Interviewer: The target is the 4-vinyl reductase 4VR from Methanotorris formicicus: MSYIAIKKIKEKGSEITLYEIGYEFGKFLKPKNIRELKTFFRKNNLGILEIESRKPFILKVRECAMCGGLEINEPICYFDAGLLAGALECILNKTVVVDEIKCMGQGYDACYFKIGVVNNNPTISEY

The starting design is a 64-residue minibinder: NEESEEIKFLLRNLKILRRFKRRLIKKALDHYDDDDETEYLRHFIHKFDRIIRKLSKVIREAAQ

Modelled complex:
Amino acid sequence: MSYIAIKKIKEKGSEITLYEIGYEFGKFLKPKNIRELKTFFRKNNLGILEIESRKPFILKVRECAMCGGLEINEPICYFDAGLLAGALECILNKTVVVDEIKCMGQGYDACYFKIGVVNNNPTISEY
Amino acid sequence: NEESEEIKFLLRNLKILRRFKRRLIKKALDHYDDDDETEYLRHFIHKFDRIIRKLSKVIREAAQ
């Protein structure tokens, strides 16, 4: 198992990560619902956002701009994961954590993001 | 090779981050008369600059 440059960026505790800046950007967007978030993805060529499942809550991004056509052995779409977390927090009015479980860079047909709700004093992610 | 794929990924992230930073700057200029929003947007733009500089450094070091 090899470390990628993104992991090196994420390992410094006081520094801004792709997930963190994505999260802040998602909150800045303040979408009212998932439909507005889908429109944002299409208008900005980030990919096609769809609801894959509600229980468990999984969103997917087809034609993902970040990882499509790459050959990476693990999920890497940290900015998208953060963006979904920040945006969904606004939509749901609850703290949200997003984990990419499958990535187009690994060879899957889309990027798949598992959505978790986090308690006020979280100790362990619910995914 | 694996490092080449990581560099491609980072370059894509840089392109998107730079694009969204430009949109934040435009919004800050359009809301010149709102001090609180302008200060928030400046702080946010600074965070984008920090991550852009960090990614650029990683790419430069990998290219050596």

Where do they meet?

Designer: Two binder helices cover a largely hydrophobic site, running from the target's helical Ile21, Phe25 and Phe28 to its loop residues Met66 and Leu70. All structures and outcomes here are computed, with no experimental confirmation. Each design carries binder substitutions and is compared with the incumbent, the best so far.

Interviewer: Lys47, in helix 2, touches target Ile16 and forms a salt bridge with target Glu24. What does Lys47Ile do?

Designer: Predicted binding is greatly reduced, with no reliable placement of the binder. Isoleucine cannot pair with a carboxylate, which probably explains the loss.

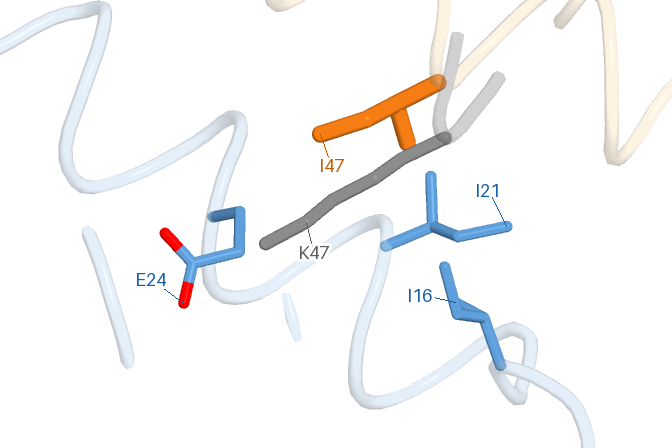
Lys47Ile near target Ile16, Ile21 and Glu24, with the old side chain gray, the new orange and target residues blue. Only one of the repeated predictions is pictured each time, with dashes for its possible hydrogen bonds; the text counts only contacts that most of the models share.

Interviewer: And Phe9Gln? This helix 1 ring rests against target Met66, Leu70 and Ile76.

Designer: It is predicted to be very harmful, and the binding geometry becomes uncertain. A polar amide likely suits that greasy pocket poorly.

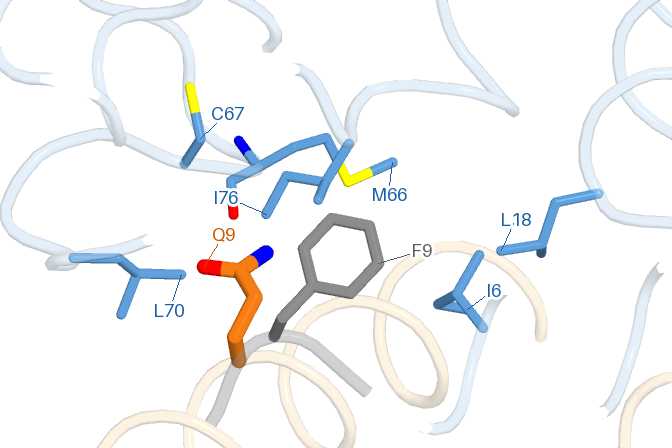
Phe9Gln, overlaid on the earlier pose, near target Met66, Leu70 and Ile76.

Interviewer: What about Arg12Gln with Ile51Gln? Arg12 hydrogen-bonds to the target backbone at Ala65, Met66 and Gly68; Ile51 touches target Thr17 and Ile21.

Designer: Predicted binding falls sharply, leaving no trustworthy pose. Lost hydrogen bonds or lost packing could be responsible; this design cannot separate them.

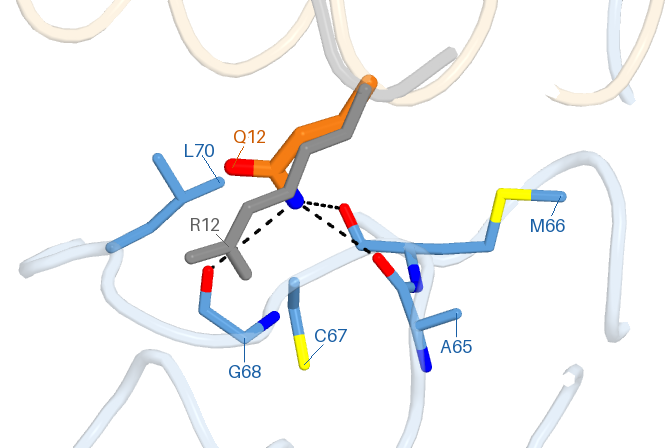
Arg12Gln beside the target loop from Ala65 to Leu70.

Interviewer: Phe20, in helix 1, sits among target Phe25, Phe40, Asn44, Leu46 and Phe79. How does Phe20Trp fare?

Designer: The prediction is that it is very harmful, with no dependable complex. The pocket may be too snug for a larger ring.

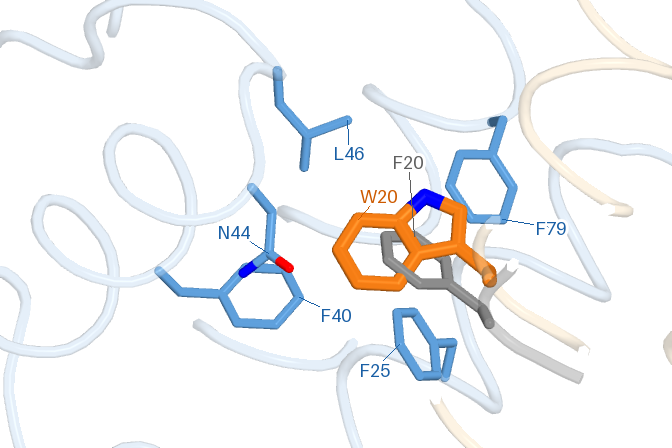
Phe20Trp among target Phe25, Phe40, Asn44, Leu46 and Phe79.

Interviewer: Ile51Gly removes the side chain lying against target Thr17 and Ile21. What follows?

Designer: Predicted binding is reduced. Glycine only grazes those residues, and contacts rearrange elsewhere. It probably leaves a gap and may loosen the helix.

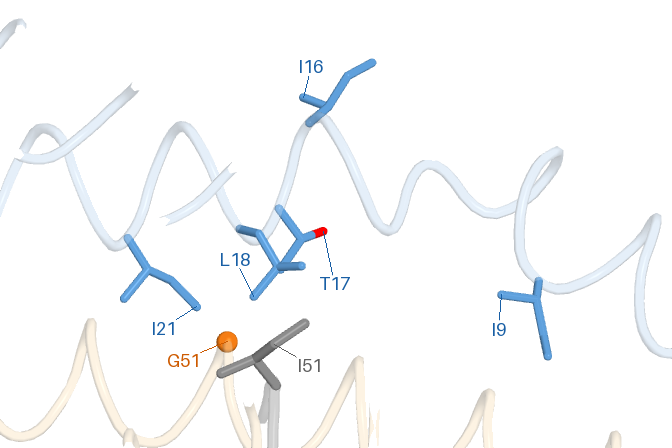
Ile51Gly near target Thr17, Leu18 and Ile21.

Interviewer: Leu41, in helix 2, leans on target Phe28. What of Leu41Met?

Designer: It is predicted to be harmful. Methionine still touches Phe28, so the contacts do not explain why.

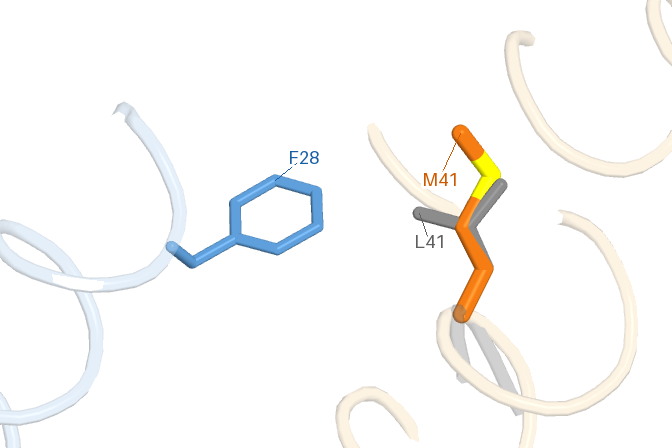
Leu41Met beside target Phe28, with the old binder overlaid on the new pose.

Interviewer: Phe48, on the same helix, covers target Ile21 and Phe25. And with Phe48Thr?

Designer: Predicted binding drops steeply. Threonine keeps Phe25 but loses Ile21, and binder Ile51 loses target Thr17. It seems too small for this hydrophobic patch.

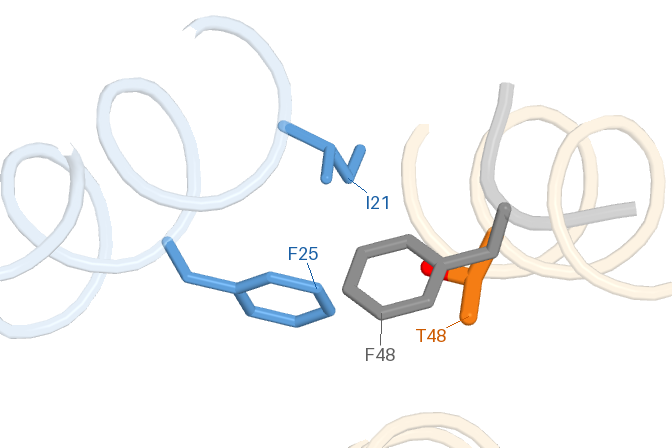
Phe48Thr beside target Ile21 and Phe25.

Interviewer: What does Arg12Tyr do where arginine bonds to the target loop's backbone and rests on Met66 and Leu70?

Designer: It is predicted to be severely harmful, and no convincing pose emerges. Tyrosine, like glutamine, presumably cannot match arginine's reach and array of hydrogen-bond donors.

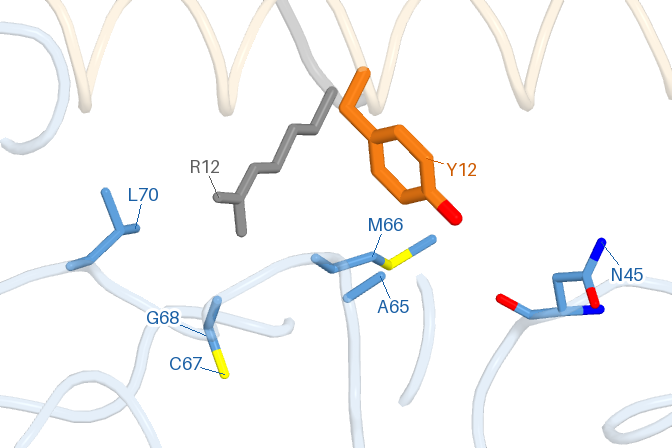
Arg12Tyr near target Ala65, Met66, Gly68 and Leu70.

Interviewer: Leu17, in helix 1, contacts target Phe79. How about Leu17Glu?

Designer: Predicted binding is much reduced, with the binder's placement in doubt. Burying a charge against that ring is probably costly.

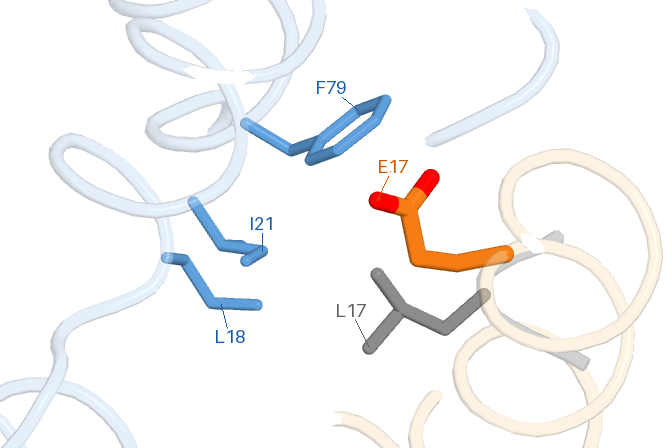
Leu17Glu, overlaid on the earlier pose, near target Leu18, Ile21 and Phe79.

Interviewer: Glu5, early in helix 1, touches target Leu70 and Glu71 and bonds to the latter's backbone. What comes of Glu5Gln?

Designer: Predicted binding is improved, making this the incumbent. Glutamine keeps those contacts, and both it and binder Phe9 now reach target Ile72. Removing a negative charge beside Glu71 may relieve repulsion.

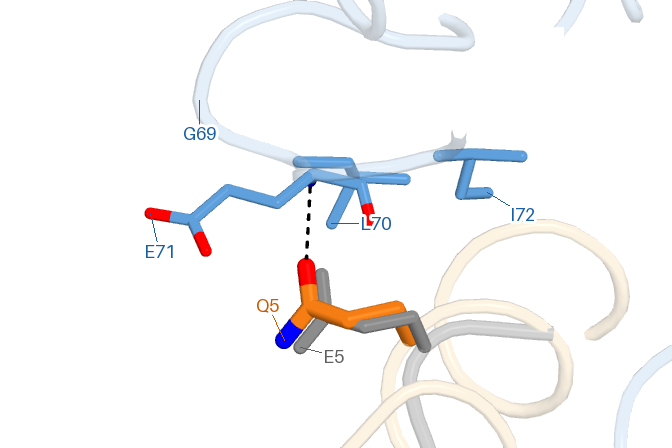
Glu5Gln near target Leu70, Glu71 and Ile72.

Interviewer: Leu24, in helix 1, lies against target Phe28. And Leu24Asp?

Designer: That is predicted to be very harmful, yielding no credible pose. A short, charged side chain is likely a poor partner for an aromatic surface.

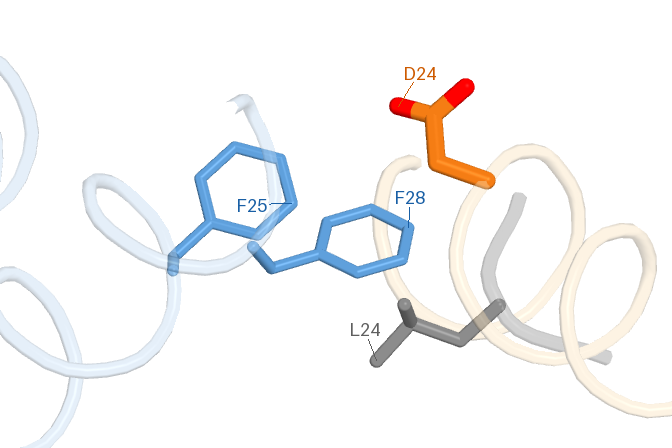
Leu24Asp beside target Phe25 and Phe28.

Interviewer: Phe9 now touches target Met66, Leu70, Ile72 and Ile76. What happens with Phe9Trp?

Designer: It is predicted to be helpful and joins Gln5 in the incumbent. Tryptophan gives up Met66 but adds target Ile6, Ile9, Leu18 and Tyr78, plus a hydrogen bond to Ile76's backbone. The pocket apparently rewards a large hydrophobic ring that also carries a donor.

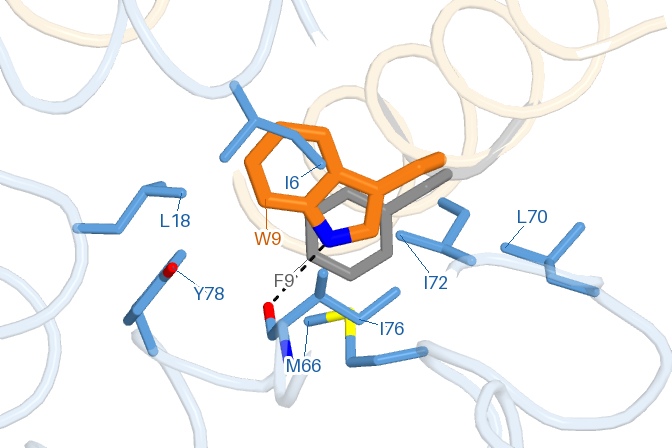
Phe9Trp among target Ile6, Leu18, Met66, Leu70, Ile72, Ile76 and Tyr78.

Interviewer: Consider Arg19Lys with Leu24Gln. Arg19 bonds to the backbone of target Asn44, while Leu24 meets target Phe28.

Designer: Predicted binding is greatly reduced. The binder shifts: Lys19 pairs with target Glu11, and Gln24 merely brushes target Leu70. Polarity at 24 may be the trouble, though this design alone cannot assign blame.

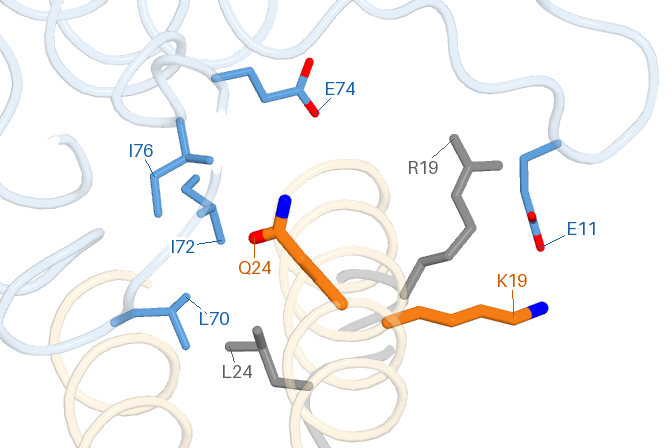
Leu24Gln and Arg19Lys, with the old binder overlaid on the new pose, and target Glu11, Leu70, Ile72, Glu74 and Ile76.

Interviewer: Lys54, in helix 2, touches target Ile9 and bonds to the backbone there and at Glu11. What about Lys54Arg?

Designer: It is predicted to be harmless but no gain, so lysine stays. Arginine bonds to the target backbone at Ile9 and Ile16 and touches Glu15, seemingly an even trade.

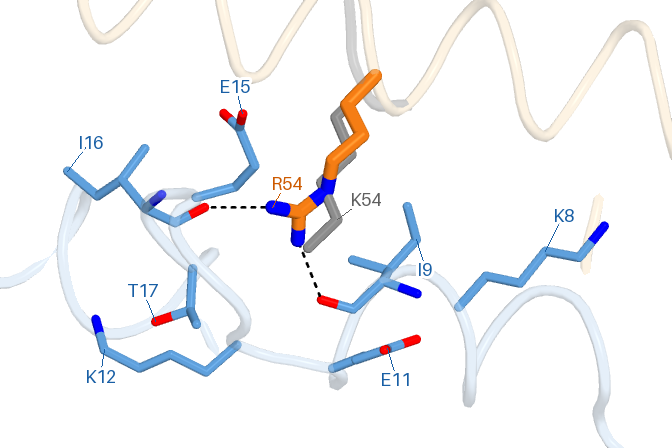
Lys54Arg near target Ile9, Glu11, Glu15 and Ile16.

Interviewer: And Phe48Lys with Glu61Asp? Phe48 covers target Ile21 and Phe25; Glu61 forms a salt bridge with target Lys8.

Designer: Together they are predicted to be very harmful, with no reliable arrangement. Given the threonine result, losing the ring is a plausible cause, but the shorter acid could contribute.

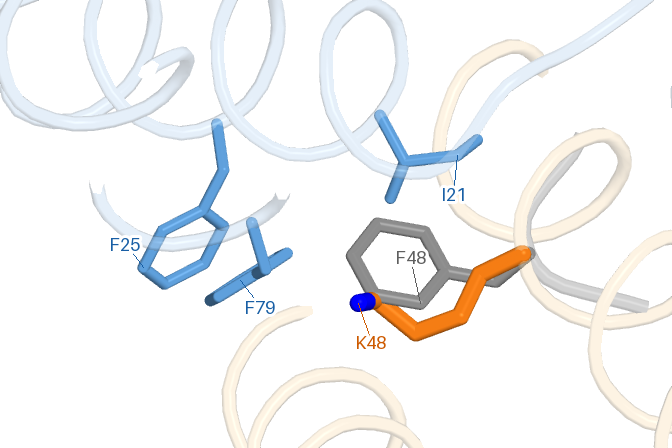
Phe48Lys near target Ile21, Phe25 and Phe79.

Interviewer: Glu2, at the binder's tip, skims target Ser2 and Tyr3. What does Glu2Gln do?

Designer: Predicted binding is essentially unchanged, and the incumbent stands. Glutamine skims target Glu71 and Ile72 instead, so this position probably contributes little.

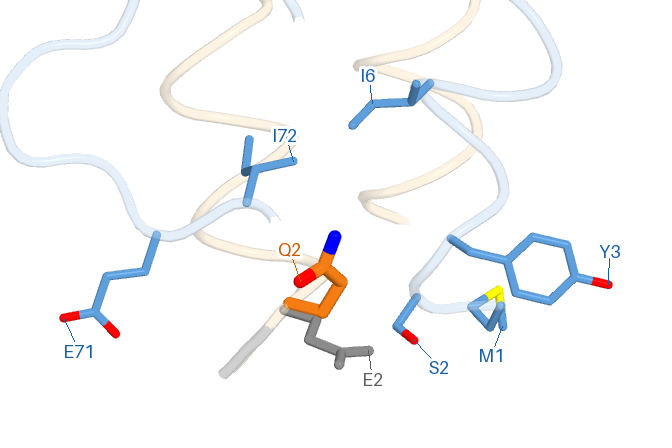
Glu2Gln near target Ser2, Tyr3, Glu71 and Ile72.

Interviewer: Glu6, in helix 1, touches target Tyr3 and bonds to the backbone of Ile4, Ala5 and Ile6. How does Glu6Met fare?

Designer: Predicted binding is reduced. Methionine touches target Ile6 and Ile9 but loses the hydrogen bonds. The carboxylate probably caps the exposed amides at the start of that target helix.

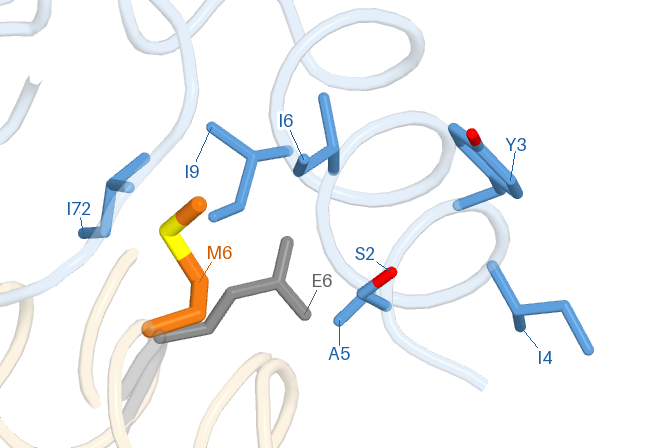
Glu6Met near target Tyr3, Ile4, Ala5, Ile6 and Ile9.

Interviewer: What about Arg19Lys with Leu24Val, again changing the residues that meet target Asn44 and Phe28?

Designer: The pair is predicted to be helpful and enters the incumbent. Lysine keeps the Asn44 backbone bond, while Val24 and binder Arg23 both touch target Phe25 and Phe28. Neither substitution earns sole credit. Only position 24 differs from the Arg19Lys and Leu24Gln design, however, which suggests it needs a nonpolar side chain.

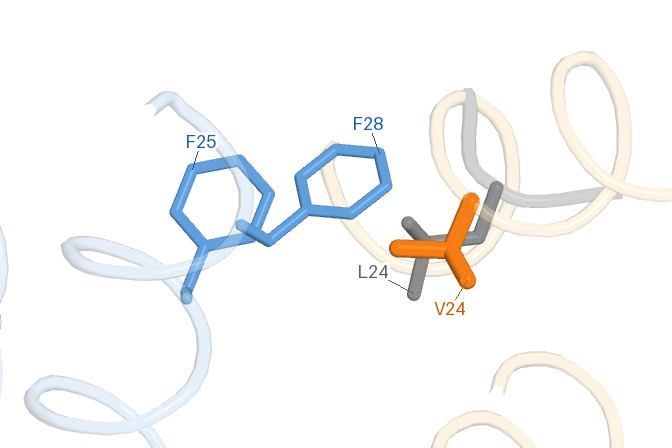
Leu24Val beside target Phe25 and Phe28.

Interviewer: Which design is best overall?

Designer: That one, with Glu5Gln, Phe9Trp, Arg19Lys and Leu24Val. Its modelled interface is confident, and predicted binding is greatly improved over the start: NEESQEIKWLLRNLKILRKFKRRVIKKALDHYDDDDETEYLRHFIHKFDRIIRKLSKVIREAAQ

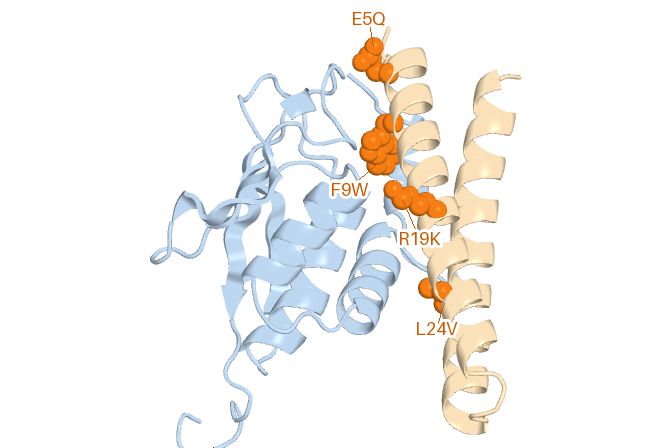
The final complex, with the target pale blue, the binder pale orange and substituted side chains as orange spheres.

Interviewer: What does this target want from a binder?

Designer: The predictions favor a fitted hydrophobic core: tryptophan at binder position 9, phenylalanine at 20 and 48, and aliphatic side chains at 17, 24, 41 and 51. Around it, they favor Arg12 and Glu6 bonding to target backbone, Lys47 pairing with target Glu24, and neutral Gln5 beside target Glu71. Positions 2 and 54 tolerate the conservative changes tried. They disfavor polar or charged residues in the core, glycine at 51, methionine at 41, extra bulk at 20, and trading the polar anchors for hydrophobic side chains.